User: The target is V-type ATP synthase subunit F from a Nitrososphaerales archaeon.

Target sequence: MSIVVLGDEFFVTNFRLAGISGHVVKNEEEARDKIEDLIKEEKCKIVVISESMAIKLKKDREKWRGKVYPIFAIVPGLEGPKGERLHELYFLVSQAVGVKLKLE

Starting binder sequence: SDEEKEELKVVLKMLKAALPAYMPKLIKEAKNGGEDSEELIEEIIENIESLVDAIEYVEELLKN

In silico complex, binder last:
């Protein structure tokens, strides 16, 4: 798999709504372990994470800079289960896919 | 495969749509000038650069 989404259930669920698989991790330790496995497997090119996760992994990402892959796509605005944040996400996804999505 | 290309197209659109959300964050920090504003601005810029790198990589995959 070339692209892996990592995050909490809220973050991953937002990508799953667009049809993109993801891996739920509870914290930065689990994320670190998963990313190290992906690096060893040499199949993953892009890891998608939230801003808060990226901060938690900052030292790890510096350690991994000696490798060509993975590239980190740090996506803003998908933090926590707030109604206003969900609305912002659905607006952004709607623009990307050209249709309006609704929270239900 | 055709399914992988369709997934890449969706991801590309999502990543491109997410990029503008950094602008309000950057403008806010530039205007307010709080104690940690310079560090937060640098983090936002680094996140933008990482997202642009990912976008360019997905675009390259779709050319093939």
């Amino acid at each position: 798999m070339s692209i892996v989404v990592l995050g909490d259930e809220f973050f991953v669920t937002n990508f799953r709504l667009a049809g993109i698989s993801g891996h739920v991790v509870k914290n930065e330790e689990e994320a670190r372990d998963k990313i190290e496995d992906l690096i060893k497997e040499e199949k993953c090119k892009i890891v998608v994470i939230s801003e808060s996760m990226a901060i938690k992994l900052k030292k790890d990402r510096e350690k991994w800079r000696g490798k060509v892959y993975p590239i980190f796509a740090i996506v803003p605005g998908l933090e926590g289960p707030k109604g206003e944040r969900l609305h912002e996400l659905y607006f952004l996804v709607s623009q990307a896919v050209g249709v309006k999505l609704k929270l239900e | 495969s055709d399914e992988e290309k369709e997934e890449l197209k969706v991801v590309l659109k999502m990543l491109k749509a997410a990029l503008p959300a950094y602008m309000p964050k950057l403008i806010k920090e530039a205007k307010n000038g709080g104690e940690d504003s310079e560090e937060l601005i640098e983090e936002i810029i680094e996140n933008i650069e990482s997202l642009v790198d990912a976008i360019e990589y997905v675009e390259e995959l779709l050319k093939n």

Advisor: All structures and binding effects described here come from computational prediction, not from laboratory measurement.

User: What does L51P+A54I do to the binder?

Advisor: Predicted binding is reduced, and the variant has no reliable placement on the target. In the starting design's second helix, Leu51 grazes target Phe72, Ala73 and Ile74, while Ala54 rests against target Ile46 and Ala73. Proline may disrupt the helix, and isoleucine may crowd the strands it faces.

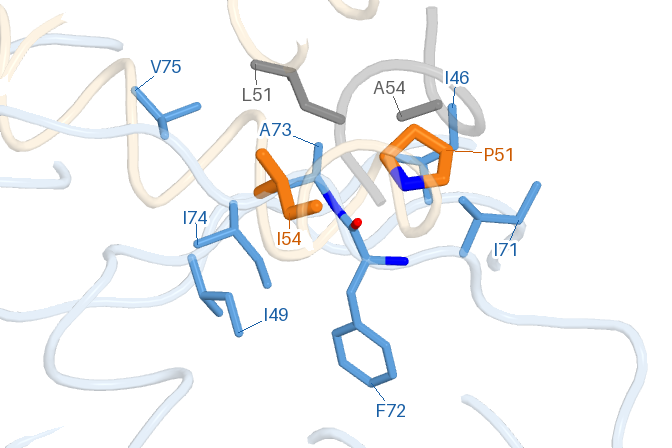
L51P+A54I is overlaid on the earlier pose near target Ile46 and Ala73, with old side chains gray, new ones orange and target residues blue. Throughout, dashed lines are the polar contacts of just the one model drawn; some don't hold up in repeat predictions, and the text doesn't count them.

User: And K13R+M14A+L51V?

Advisor: This is predicted to diminish binding, again leaving the pose uncertain. In the binder's first helix, Lys13 meets target Ala96, and Met14 lies against target Phe15 and Ala18. Arginine keeps the charge, but shortening Met14 and Leu51 plausibly costs hydrophobic contact.

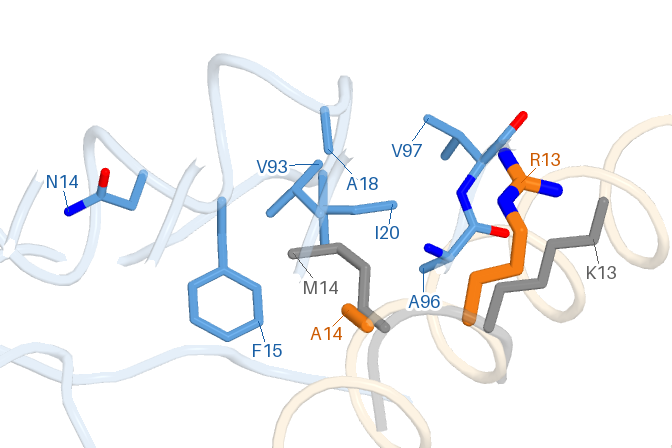
M14A and K13R are overlaid on the earlier pose near target Phe15, Ala18 and Ala96.

User: How about M14A+A17G+Y22W?

Advisor: Predicted binding is reduced, with no dependable pose. Binder Ala17 only brushes target Leu92, whereas Tyr22 contacts target Glu51 and Pro76 and hydrogen-bonds to the backbone of target Ile74. The larger ring, a helix-loosening glycine and the missing methionine are all possible causes.

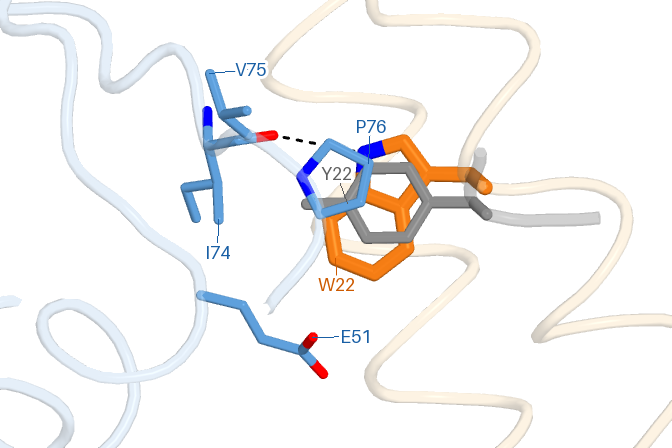
Y22W is shown with target Glu51, Ile74, Val75 and Pro76.

User: What about D53R alone?

Advisor: Predicted binding is improved, so this becomes the reference, the design to beat. Both side chains only skim target Ile71, though binder Met14 now reaches target Ala96 and binder Ala17 meets target Gln95. Swapping a negative charge for a positive one may help, but the local contacts do not explain the gain.

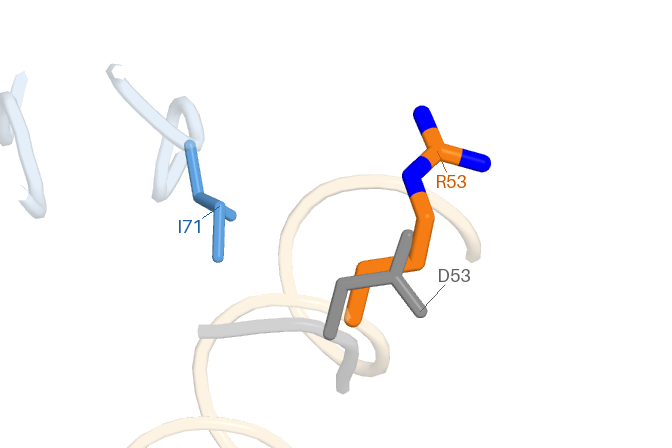
D53R is shown beside target Ile71.

User: What happens with A18N+K25L+L51N?

Advisor: Predicted binding is sharply reduced, and the binder's position becomes unclear. Leucine cannot keep the salt bridge from binder Lys25 to target Glu51. The asparagines also put polar groups by nonpolar surfaces, since binder Ala18 lies near target Val75, Pro76 and Leu92, and binder Leu51 against target Ala73.

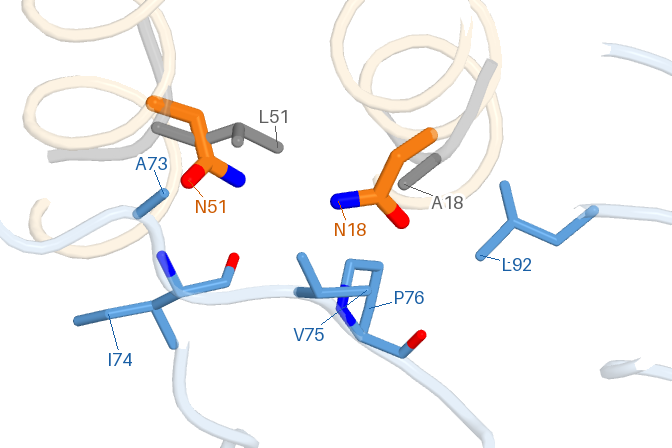
L51N and A18N are overlaid on the earlier pose near target Ala73, Val75, Pro76 and Leu92.

User: And M14A+Y22W?

Advisor: The pair is predicted to diminish binding and yields no trustworthy pose, so the pair can do harm without the glycine. In the reference, binder Met14 spans target Asn14, Phe15, Ala18 and Ala96, a reach alanine lacks. Its effect cannot be separated here from that of enlarging binder Tyr22.

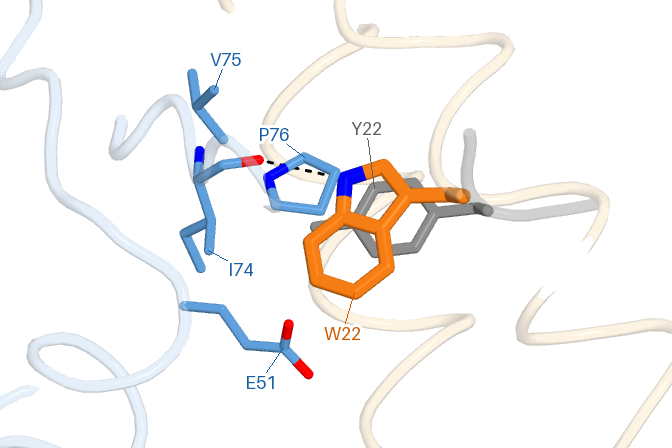
Y22W appears alongside target Glu51, Ile74 and Pro76.

User: What does L8I+S50E+A54Y do?

Advisor: Predicted binding is greatly reduced, without a settled pose. Binder Leu8 contacts target Met1, while binder Ser50 touches target Ile74 and hydrogen-bonds to the backbone of target Phe72. Glutamate may fit poorly there, and tyrosine may be too bulky where binder Ala54 meets target Ala73.

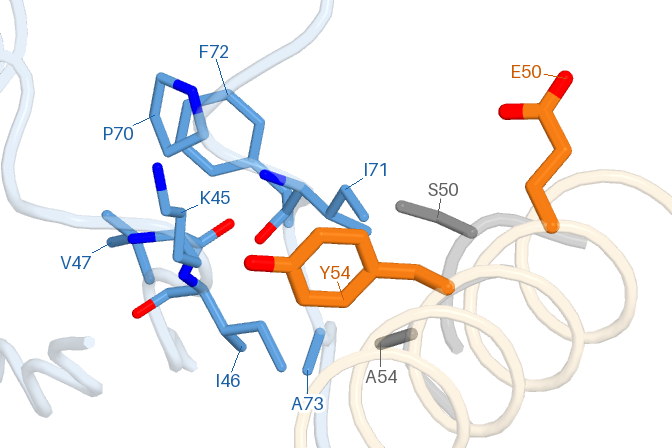
A54Y and S50E are overlaid on the earlier pose near target Ile46, Ile71, Phe72 and Ala73.

User: How does K13L+E43Y+E46K+A54S fare?

Advisor: It is predicted to diminish binding severely, and its placement is unresolved. Binder Glu43 and Glu46 form salt bridges with target Lys58; the mutations remove both acids and add a potentially repulsive lysine. The contacts of binder Lys13 with target Ala96 and binder Ala54 with target Ala73 may suffer too.

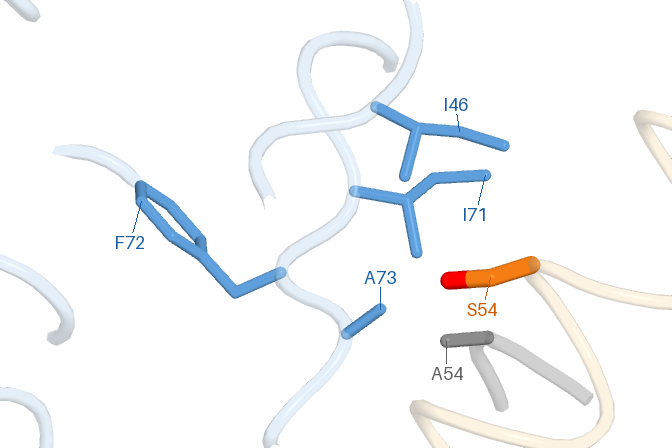
A54S is shown with target Ile46, Ile71, Phe72 and Ala73.

User: What about V10P+V11M?

Advisor: Predicted binding is greatly improved, making this the new reference. Binder Pro10 keeps valine's contact with target Ile20, and Met11 retains target Ile3 and Ile20 while extending to Val48. Binder Glu4 gains a hydrogen bond to the backbone of target Ser2, and binder Glu7 bonds to target Ser21, although contacts with target Ala96 and Ala73 fade.

Methionine probably fills the hydrophobic patch better, and proline may reposition the start of the helix. Neither can be credited alone.

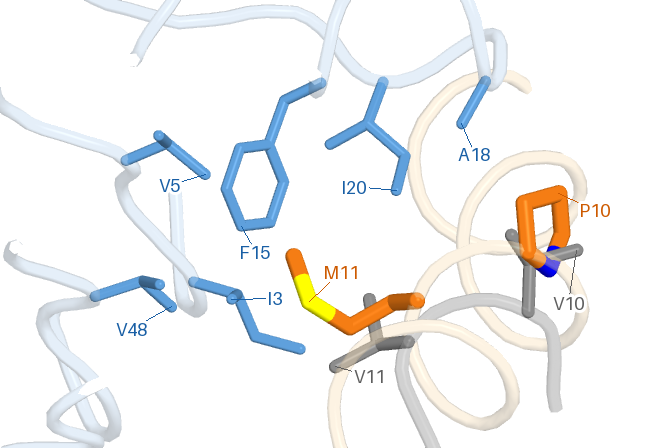
V11M and V10P are shown with target Ile3, Ile20 and Val48.

User: And Y22W+E60G?

Advisor: Predicted binding is essentially unchanged, and the reference stays. Binder Trp22 preserves tyrosine's contact with target Pro76 and hydrogen bond to the Ile74 backbone, adding contact with target Glu51 and Ile74. Binder position 60 makes no lasting contact either way. Tryptophan evidently fits, which points suspicion for the earlier losses toward M14A, though the reference has since changed.

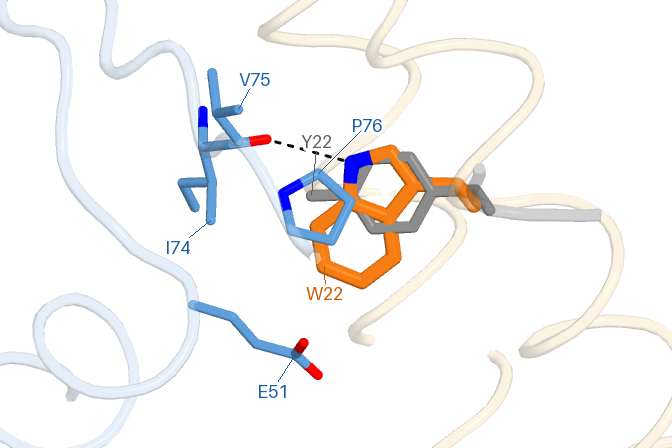
Y22W is drawn among target Glu51, Ile74, Val75 and Pro76.

User: What does N32S do?

Advisor: It leaves predicted binding about the same and is not kept. Neither asparagine nor serine at this first-helix position engages the target consistently.

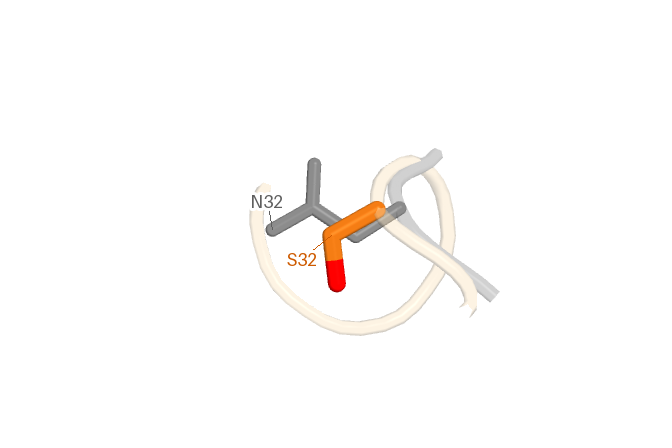
N32S is shown with no target residue close enough to draw.

User: How about N47I?

Advisor: Predicted binding is virtually unchanged, so Asn47 stays. Either side chain lies against target Ile74, and extra hydrophobicity brings no evident benefit. Binder Lys25 and Tyr57 also lose packing with target Glu51 and Tyr69, respectively.

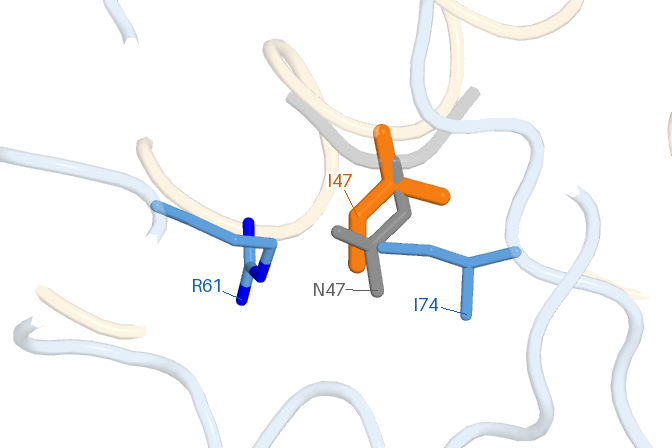
N47I is shown near target Arg61 and Ile74.

User: What happens with E3K+Y22W+I27V+E38A?

Advisor: These mutations are predicted to boost binding, and all enter the reference. Binder Trp22 again spreads across target Glu51, Ile74 and Pro76, keeping the backbone hydrogen bond. Binder Lys3 newly grazes target Ser21, while positions 27 and 38 stay out of steady contact. Tryptophan gave no net gain alongside E60G, so the benefit may involve the other mutations, perhaps through charge or helix stability.

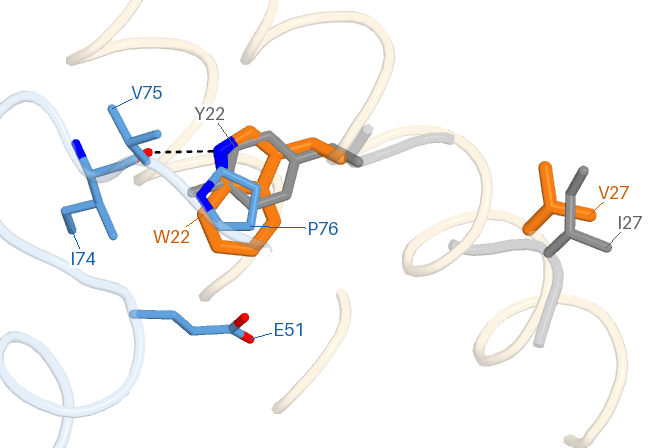
Y22W and I27V are shown with target Glu51, Ile74 and Pro76.

User: And A18P+R53P?

Advisor: Predicted binding is strongly reduced. Binder residue 18 shifts from target Val75 to Pro76. Binder Pro53 still touches target Ile71 but loses arginine's hydrogen bond to the backbone of target Val68. Binder Trp22 loses its hydrogen bond and its contact with target Glu51, and binder Ala21 leaves target Pro76.

New hydrogen bonds from binder Asn47 to target Glu51 and binder Ser50 to the target's Ile74 backbone do not compensate. The prolines probably distort the helices.

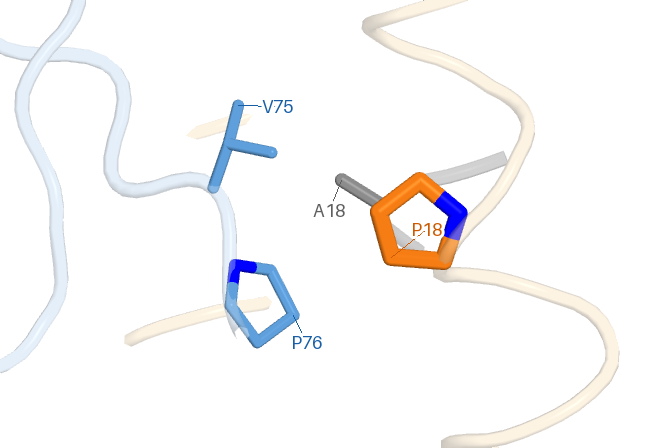
A18P is shown beside target Val75 and Pro76.

User: What about E7Q+M14L+N47E?

Advisor: This variant is predicted to diminish binding substantially. Binder Gln7 keeps the hydrogen bonds to target Ser21 but packs less against it. Binder Leu14 holds target Phe15 yet loses Ala18, and binder Met11 loses target Ile3.

Binder Glu47 gains a salt bridge with target Arg61, and binder Ser50 and Leu51 engage target Phe72 and Ala73. Poorer packing along the first helix may outweigh those additions.

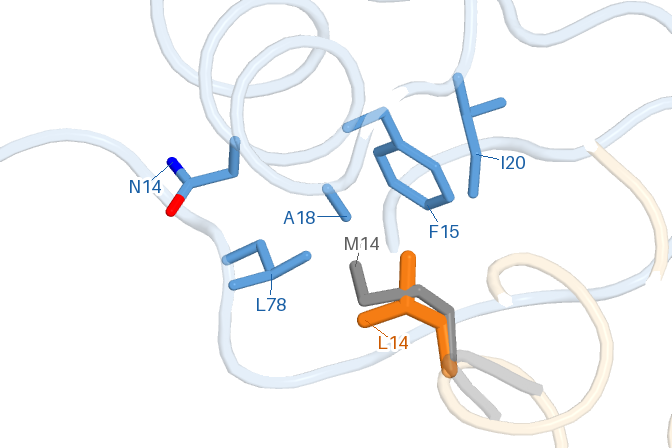
M14L is shown with target Phe15, Ala18 and Ile20.

User: How does K5R+P24A+S50N fare?

Advisor: Predicted binding is improved, and the variant becomes the reference. Binder Asn50 settles against target Ile71, where serine only brushed Ile71 and Phe72. Binder positions 5 and 24 have no persistent target contact, while binder Ala21 and Lys25 lose packing with target Pro76 and Glu51, respectively. Closer contact at position 50 or a more regular helix without Pro24 could explain the gain.

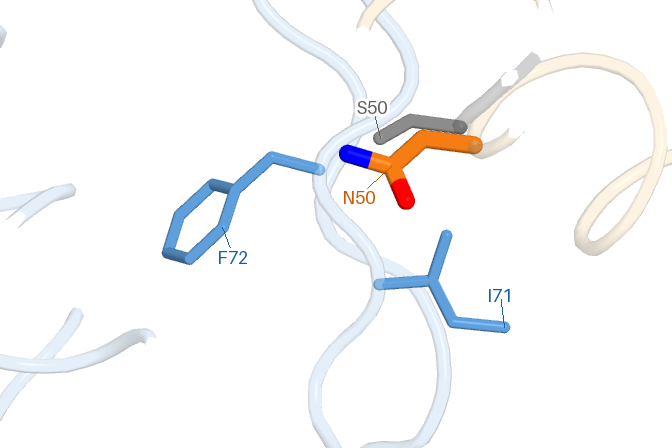
S50N is shown with target Ile71 and Phe72.

User: And M14A+L51V?

Advisor: Predicted binding is reduced, so the reference stands. Binder Ala14 only grazes target Phe15, whereas methionine lies against both Phe15 and Ala18. Binder Val51 makes only light contact with target Ala73 and Ile74, and binder Asn47 loses target Ile74. Lost packing at position 14 is the likeliest cause, though no variant isolates it.

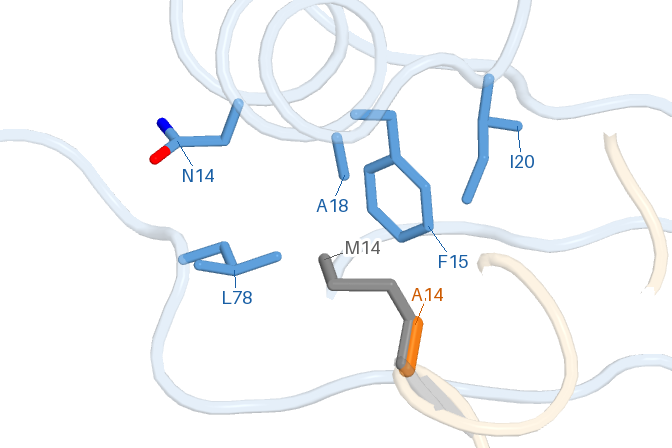
M14A is shown with target Phe15, Ala18 and Ile20.

User: Which design comes out best overall?

Advisor: It is the one carrying E3K+K5R+V10P+V11M+Y22W+P24A+I27V+E38A+S50N+D53R. Its predicted binding is greatly improved over the start, and its interface is modelled with confidence.

Final binder sequence: SDKEREELKPMLKMLKAALPAWMAKLVKEAKNGGEDSAELIEEIIENIENLVRAIEYVEELLKN

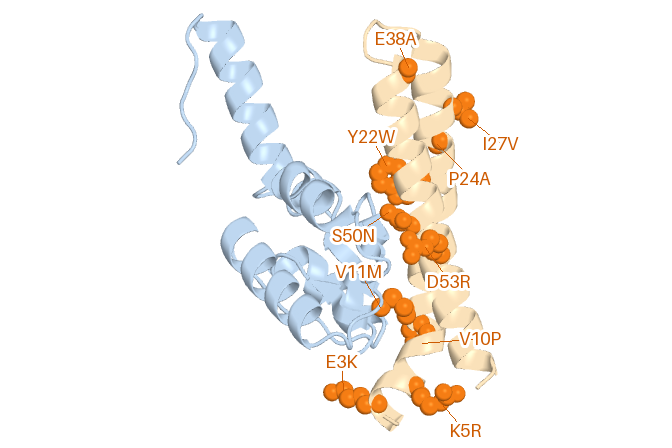
The final complex shows the target in pale blue and the binder in pale orange, with side chains that differ from the start as orange spheres.

User: What does this target want from a binder?

Advisor: The predictions favor long, flexible hydrophobic side chains on the first helix: Met11 against target Ile3, Ile20 and Val48, and Met14 against target Phe15 and Ala18. Nearby, binder Pro10 covers target Ile20, while binder Glu4 and Glu7 hydrogen-bond to target Ser2 and Ser21. Binder position 22 suits an aromatic hydrogen-bond donor, tyrosine or tryptophan, that reaches the backbone of target Ile74.

On the second helix, Asn47 meets target Ile74, Asn50 and Arg53 meet target Ile71, and Tyr57 meets target Lys45 and Ile46. Arginine is favored over aspartate at position 53, where it ends up bonding to the backbone of target Val68. Complementary charges pair binder Lys25 with target Glu51, binder Glu43 with target Lys58, and binder Glu46 with target Arg65.

The predictions also favor keeping small alanines at binder positions 18 and 54, facing target Val75 and Ile46, and leucine at 51. They argue against replacing Met14, removing the salt bridges, or putting proline at 18, 51 or 53, although proline is accommodated at 10. These cautions all come from combined mutations, so the share of each remains uncertain.